An antibody Fv against an actinomycete helix-turn-helix protein

The surface this antibody covers is part greasy and part acidic: tryptophan and leucine side chains on helices, bordered by carboxylates that continue into the C-terminal tail. It belongs to a helix-turn-helix domain-containing protein from Actinomycetes. All structures and binding effects here are computed, not measured.

Target: MTRSNARRVVIGSMTIEDVMADLGIARSTFYEWRAKNRAPRCRRLPNGKIRVRIADYESWLDSLSEEAA

Starting Fv: VH: QVQLVQSGAEVKKPGASVKVSCKASGYFIISHDMSWVRQAPGQGIEWMGWIKPTNGKTNYAQKVQGRVTMTTDRSTSTAYMDLRSLRSDDTAVYYCARIPNLKLIDLGVDNLNDVWGQGTTVTVSS VL: DVVMTQSPLSLPVTLGQPASISCRSSQSLLDSDGNNYLNWFQQRPGQSPRRLIYKASNRFSGVPDRFSGSGSGTDFTLKISRVEAEDVGFYYCMQSLKSPRTFGGGTKVEIK

Predicted complex (target, then binder):
């Protein structure tokens, strides 16, 4: 698992499985987020697979600031 | 499994600096803010600050403002705390900690436990 | 910075009896979302701290139900309904609403 994550970081995109492993969540949780428009921005590749750009994951993490203004 | 492994103990003289490292494994270091705290012998916990790895933003406790710098290195999954102009009352065990963002808990992420490094003893004496 | 004041500083308790720890903040910890951003930590002797309670009253995963948190605004309480030997140690409140995050001074719980 950890070796796969390191390689994904180098090439700049993540699978749904990479996001699940990083956050420690179930697949059903990720898809629930997508259904409610609360997930990181996803991209569908021509082969039908779903990817999350590292930059979009970072932007999504920033939107979850715990600190009040 | 998520782990935070800190650098080893340091003995320093007053006026010196110390830089403690904290290597994260089992998650992307960018996914959570990294907090630093310290605990002097026989004392309570003193919060020193945190760093947001996505953009490098930091927030430092007023007592250490101006003497501390916190950084991250994404390529090595390592956070650093550099404390300068050391005084004898800086003698403490220094901890890094991943304290989960509560907004993730609101989204339904469960089993996000706090993870603490093992601590780094810094002794400042002449 | 938000000042967190705990009382008592030392709390000798009898096994099986309840214990109560108070925490007061210098500013309201109630956010516009309706949550109080107050956390309780336990530090057993020789161990790293462990979060027990978040958002004033929610138990963290794996925390026994004898621990409960309550309060709102500036006044908060951690209760242990029946103290056990493993509950010995230090307890800290921490606010996470305002930057920088700040801890209370701690409460030492020990068996009489």
């Amino acid at each position: 698992m950890t070796r796969s994550n390191a390689r994904r970081v180098v090439i700049g995109s993540m699978t749904i499985e990479d996001v699940m492993a990083d956050l420690g969540i179930a697949r059903s949780t990720f898809y629930e987020w997508r259904a409610k428009n609360r997930a990181p921005r996803c991209r569908r590749l021509p082969n039908g697979k779903i990817r999350v750009r590292i930059a979009d994951y970072e932007s999504w993490l920033d939107s979850l600031s715990e600190e009040a203004a | 499994q998520v782990q935070l492994v800190q650098s080893g103990a340091e003995v320093k003289k007053p006026g010196a600096s110390v830089k403690v490292s904290c290597k994260a494994s089992g998650y992307f270091i960018i996914s959570h803010d990294m907090s630093w705290v310290r605990q002097a012998p026989g004392q309570g916990i003193e919060w020193m600050g945190w760093i947001k790895p996505t953009n490098g933003k930091t927030n430092y406790a007023q007592k250490v403002q101006g003497r501390v710098t916190m950084t991250t290195d994404r390529s090595t999954s390592t956070a650093y705390m550099d404390l300068r102009s050391l005084r004898s009352d800086d003698t403490a065990v220094y901890y890094c900690a991943r304290i989960p963002n509560l907004k993730l808990i609101d989204l339904g992420v469960d089993n996000l436990n706090d993870v603490w490094g093992q601590g780094t003893t810094v002794t400042v004496s002449s | 910075d938000v000042v967190m004041t705990q009382s008592p500083l030392s709390l000798p308790v009898t096994l099986g009896q309840p214990a109560s720890i108070s925490c007061r903040s210098s500013q309201s910890l109630l956010d516009s979302d309706g949550n109080n951003y107050l956390n309780w930590f336990q530090q057993r002797p020789g161990q790293s701290p462990r979060r027990l309670i978040y958002k004033a009253s929610n138990r963290f995963s794996g925390v026994p139900d004898r621990f409960s948190g309550s309060g709102s605004g500036t006044d908060f309480t951690l209760k242990i309904s029946r103290v056990e030997a493993e509950d010995v140690g230090f307890y800290y409140c921490m606010q996470s609403l305002k930057s920088p995050r700040t801890f209370g001074g701690g409460t030492k719980v020990e068996i009489k």

Numbering is sequential along each chain. Binder residues are marked VH or VL, and unmarked residues are the target's. Initially, VH CDR-H3 lies across Ile25, Trp33, Trp60 and Leu64, VH CDR-H2 meets Glu58 and Asp62, and VL meets the tail at Glu66 and Glu67. This design is the current lead until another betters it.

The first step, VH Ser31→Arg, gives predicted parity in affinity. This CDR-H1 serine only grazes Leu61, whereas arginine lies against Met14, Tyr57, Glu58 and Leu61 and forms salt bridges with Asp22 and Glu58. The cost of desolvating and ordering a long charged side chain may cancel those contacts.

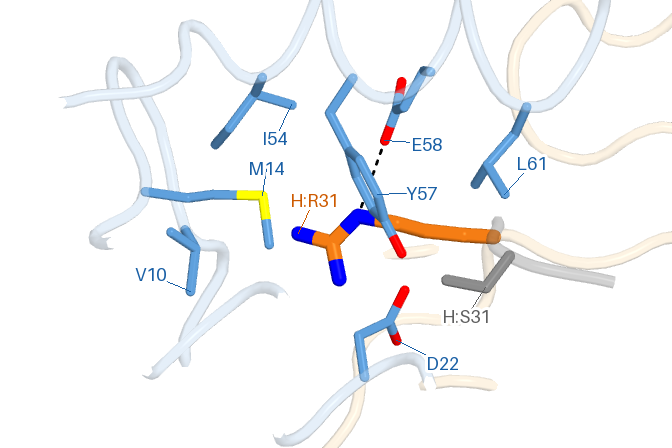
VH Ser31→Arg near Met14, Asp22, Tyr57 and Glu58, with the old side chain gray, the new one orange and target residues blue. In every panel, a dashed line is a polar contact in that particular model; the description keeps to bonds found in a majority of the models.

For VH Met34→Ile + VH Lys52→Arg + VL Asp33→Asn, the predicted call is no change. In CDR-H2, VH Arg52 turns a glancing contact with Asp62 into a salt bridge and hydrogen-bonds to Ser65. The other two positions make no lasting contact, and the set is dropped.

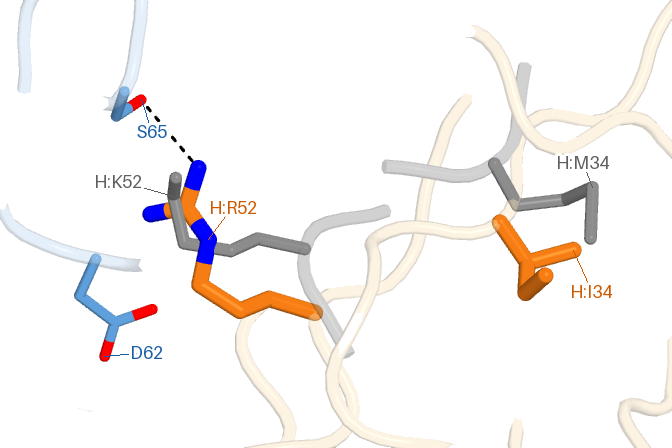
VH Lys52→Arg and VH Met34→Ile, with Asp62 and Ser65.

With VH Gly108→Tyr, the modelled interface is likely worse than the current lead's. The glycine sits at the CDR-H3 tip, just brushing Thr29. The variant cannot be placed reliably, so I can only infer that the ring lacks room or the turn needs glycine's flexibility.

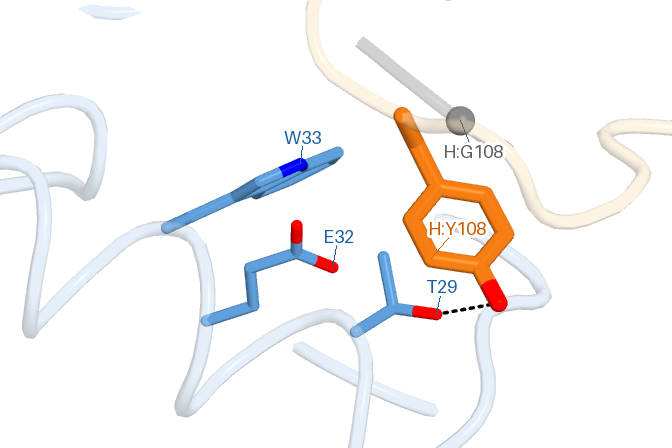
VH Gly108→Tyr beside Thr29, Glu32 and Trp33.

The computed verdict on VH Ser31→Phe + VH Lys52→Asn + VH Asp110→Tyr is unchanged binding. VH Phe31 nestles among Met14, Ile54, Tyr57, Glu58 and Leu61, while VH Asn52 still only skims Asp62 and VH Tyr110 stays clear. The binder shifts, bringing CDR-H1 against Asp18 and Asp22 but breaking the hydrogen bond from VH Thr54 to Asp62, perhaps an even trade.

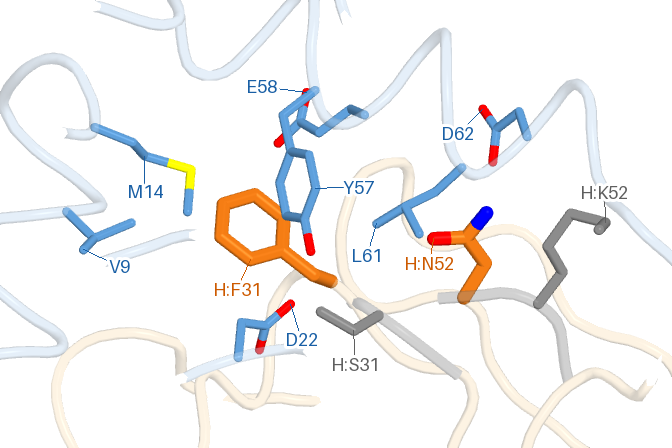
VH Ser31→Phe and VH Lys52→Asn, with Met14, Tyr57, Leu61 and Asp62.

After VH Leu107→Gln, predicted binding deteriorates. This CDR-H3 leucine rests against Trp33, Arg38 and Leu64, with its backbone hydrogen-bonded to Trp33. Glutamine yields no trustworthy pose, plausibly because a polar amide suits that largely greasy site poorly.

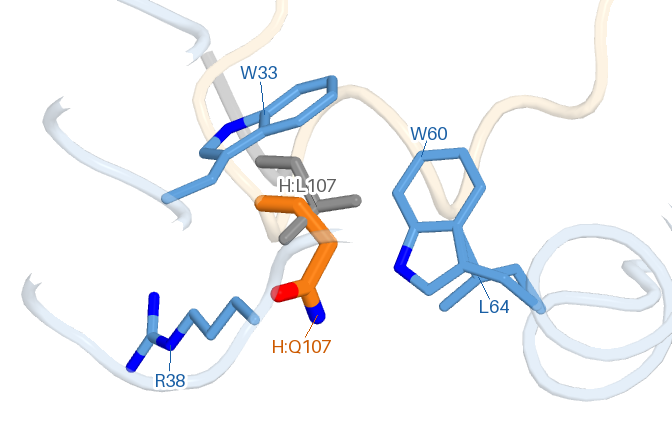
VH Leu107→Gln among Trp33, Arg38, Trp60 and Leu64.

The CDR-L3 variant VL Leu97→Ile + VL Ser99→Asp + VL Arg101→Asn shows a predicted loss of affinity. VL Leu97 has no regular contact, but VL Ser99 hydrogen-bonds to Glu67 and VL Arg101 pairs with Glu66. The new arrangement is uncertain. Adding a negative charge and removing a positive one beside an acidic tail could be responsible, though no single substitution can be blamed.

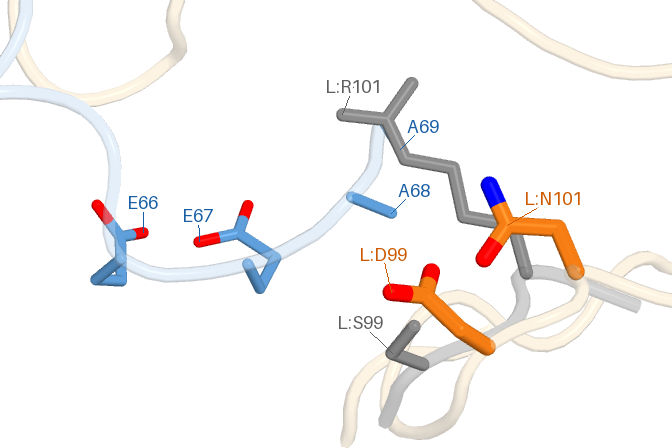
VL Arg101→Asn and VL Ser99→Asp beside the tail from Glu66 to Ala69.

The modelled call on VL Tyr37→Gly is no change. Removing this CDR-L1 ring ends its contact with Glu66. The pose moves, VL Arg101 loses its salt bridge, and VH Phe28 reaches Ala6. These particular tail contacts seem dispensable.

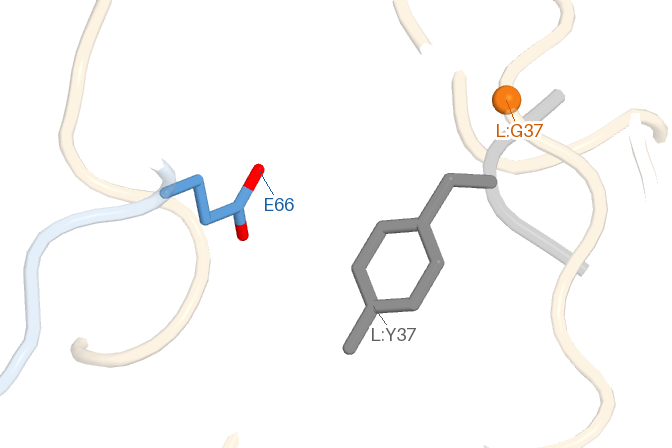
VL Tyr37→Gly beside Glu66.

With VH Phe28→Ile, the predicted interface is likely on a par with the current lead's. Either CDR-H1 side chain barely reaches Asp22. As the binder resettles, VH Ser31 meets Tyr57 and Leu61, VH Thr54 switches its hydrogen bond from Asp62 to Glu58, and framework VH Arg74 loses its salt bridge to Glu58.

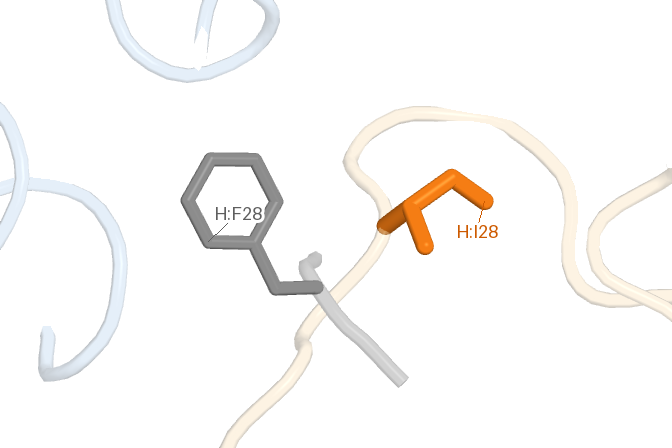
VH Phe28→Ile, with the old binder overlaid on the new pose and no target residue close enough to draw.

For VH Ser31→Leu, the predicted verdict is unchanged binding. Leucine reaches Met14, Ile54 and Tyr57, which serine does not, but the bond from VH Thr54 to Asp62 goes. Filling this patch is apparently not enough.

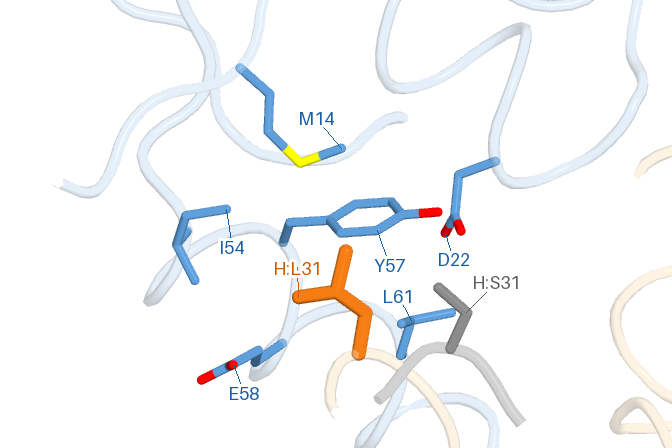
VH Ser31→Leu near Met14, Ile54 and Tyr57.

After VL Ser99→Val, computed binding remains comparable. Valine keeps the contact with Glu67 but cannot hydrogen-bond to it, suggesting that the serine hydroxyl contributes little.

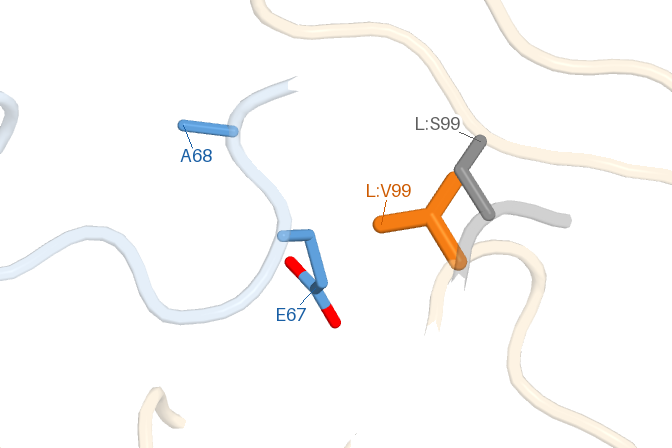
VL Ser99→Val beside Glu67 and Ala68.

The variant VH Asn55→Ser + VH Lys103→Arg + VL Arg101→Tyr gives predicted parity. VH position 55 stays off the target, and VH Arg103 leans on Leu64 as the lysine does. VL Tyr101 gives up the salt bridge to Glu66, which again looks expendable.

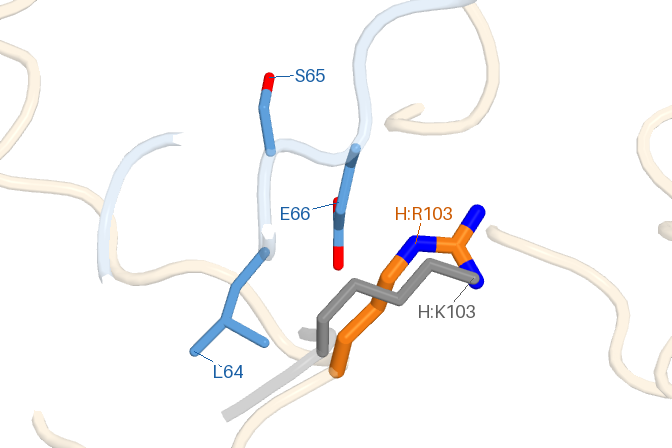
VH Lys103→Arg with Leu64, Ser65 and Glu66.

The predicted call on VH Ser31→Thr is a gain, and this becomes the current lead. Where serine grazes Leu61, threonine sits against Asp22 and hydrogen-bonds to it, while VH Lys103 picks up Glu66. Arginine also reaches Asp22, without benefit, so the advantage may lie in a compact, branched side chain holding its hydroxyl in place.

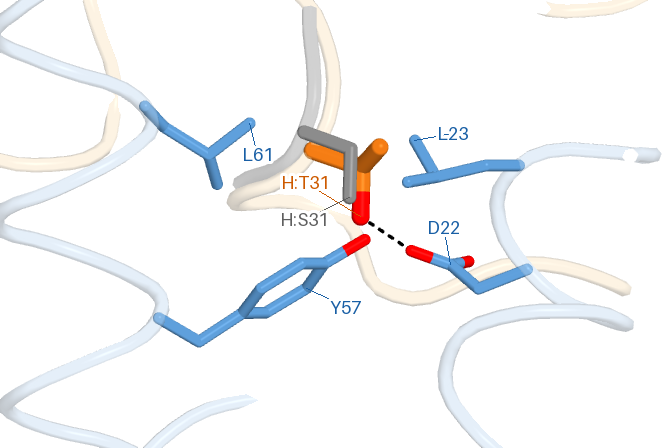
VH Ser31→Thr near Asp22, Leu23, Tyr57 and Leu61.

With VH Lys52→Arg + VH Asp110→Pro + VL Lys55→Arg, the modelled interface is likely better than the current lead's, and all three are carried forward. VH Arg52 replaces faint contacts with hydrogen bonds to Ser65 and the Glu67 backbone. VH Pro110 settles against Gly24, which the aspartate hardly reaches, and removes a negative charge. VL Arg55, in CDR-L2, makes no stable contact, and VH Phe28 leaves Val9. Credit cannot be divided, particularly as VH Arg52 also appears in an earlier neutral set.

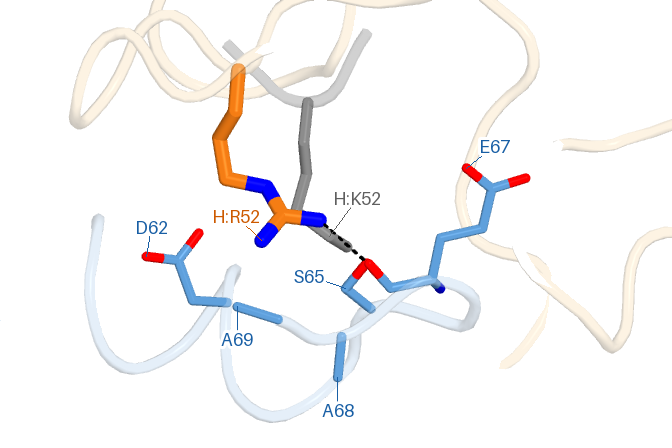
VH Lys52→Arg with Asp62, Ser65 and Glu67.

The computed verdict on VH Asn101→Val is greatly improved binding, making this the current lead. In CDR-H3, valine keeps asparagine's contact with Leu64 but forfeits the hydrogen bond to its backbone. The pose shifts: VH Leu102 meets Glu66 and Glu67, and VH Trp50 meets Ala69. Links from VH Arg52 to Ser65, VH Thr54 to Asp62 and VH Arg74 to Glu58 disappear. A nonpolar neighbour for Leu64 and a reseated tail seem to outweigh them.

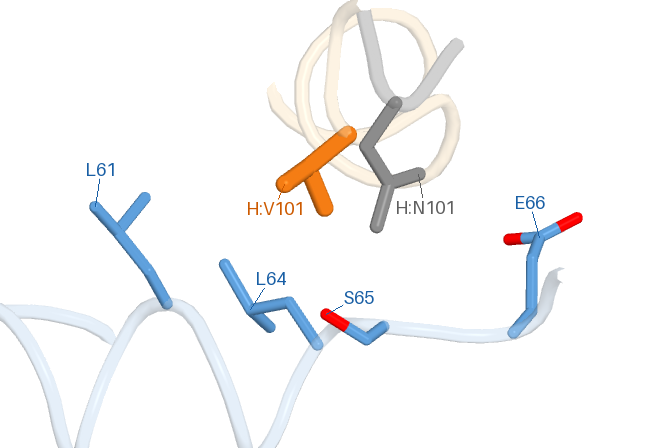
VH Asn101→Val with Leu61, Leu64, Ser65 and Glu66.

After VH Thr31→Ser, predicted binding deteriorates sharply, so threonine stays. In this pose it touches Met14 and Tyr57 while hydrogen-bonding to Asp22. Serine only skirts the site, and the tail loses contacts from VH Leu102 and VL Ser99. The methyl group probably both supplies packing and orients the hydroxyl.

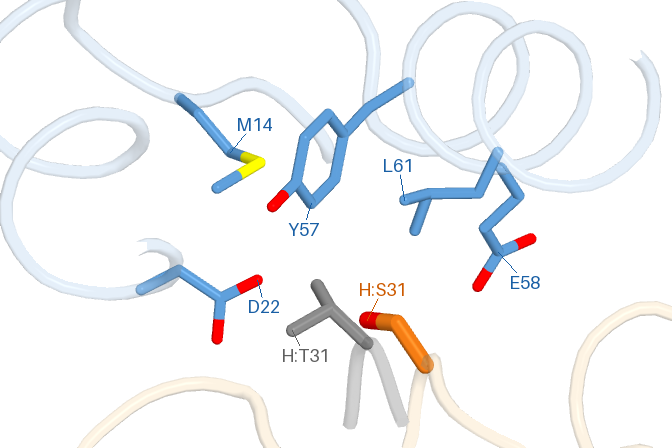
VH Thr31→Ser near Met14, Asp22, Tyr57 and Leu61.

The variant VH Phe28→Leu gives predicted parity and is not kept. The ring now lies on Asp18 and Asp22, whereas leucine merely brushes Arg8 and Val9. VH Leu102 also loses Glu66, and VL Tyr37 loses Glu67. The contacts do not explain why this costs nothing apparent.

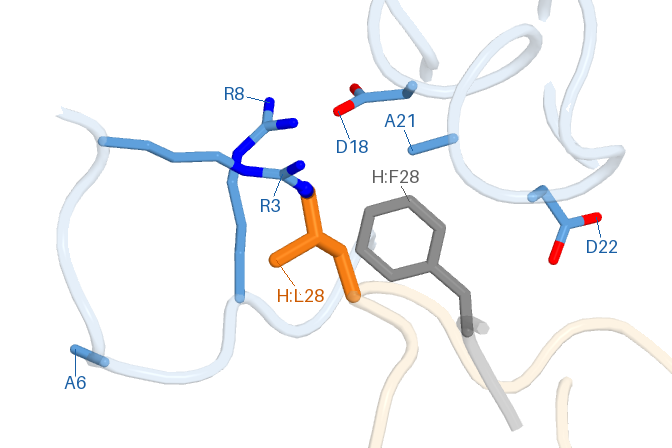
VH Phe28→Leu near Arg8, Val9, Asp18 and Asp22.

The best design overall carries VH Ser31→Thr + VH Lys52→Arg + VH Asn101→Val + VH Asp110→Pro + VL Lys55→Arg. It is predicted to bind far better than the start, with a confidently modelled interface.

Final Fv: VH: QVQLVQSGAEVKKPGASVKVSCKASGYFIITHDMSWVRQAPGQGIEWMGWIRPTNGKTNYAQKVQGRVTMTTDRSTSTAYMDLRSLRSDDTAVYYCARIPVLKLIDLGVPNLNDVWGQGTTVTVSS VL: DVVMTQSPLSLPVTLGQPASISCRSSQSLLDSDGNNYLNWFQQRPGQSPRRLIYRASNRFSGVPDRFSGSGSGTDFTLKISRVEAEDVGFYYCMQSLKSPRTFGGGTKVEIK

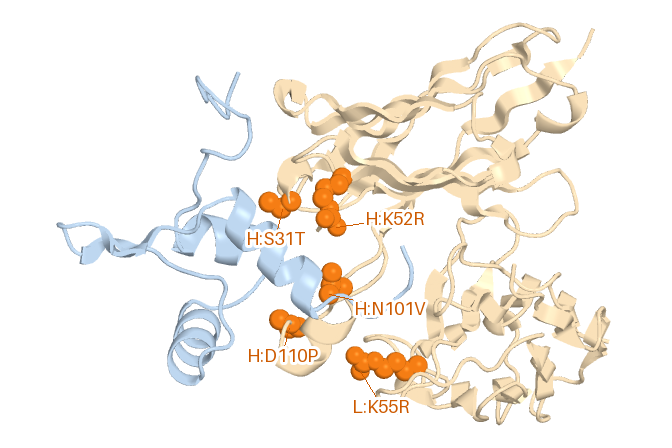
The final complex, with the target pale blue, the binder pale orange and side chains differing from the start as orange spheres.

Against this target, the predictions favor a hydrophobic CDR-H3 over Ile25, Trp33, Trp60, Leu61 and Leu64, with valine at VH position 101 and leucine at VH position 107. VH Leu104 and VH Val109 complete that surface, though neither is varied. At VH position 31 they favor threonine, small enough to fit beside Met14 and Tyr57 while bonding to Asp22; larger residues bring no gain in the starting background.

The acidic rim accommodates positive partners. In the final model, VH Arg52 pairs with Glu58 and Asp62, VL Arg55 with Glu66, and VL Arg51 with Glu67, although added salt bridges do not reliably improve the predictions. VH position 28 is tolerant, as are VL positions 37 and 99 in the starting pose. The predictions argue against a polar side chain at VH position 107, bulk at VH position 108, serine at VH position 31 and, more tentatively, a more negative CDR-L3 facing the tail.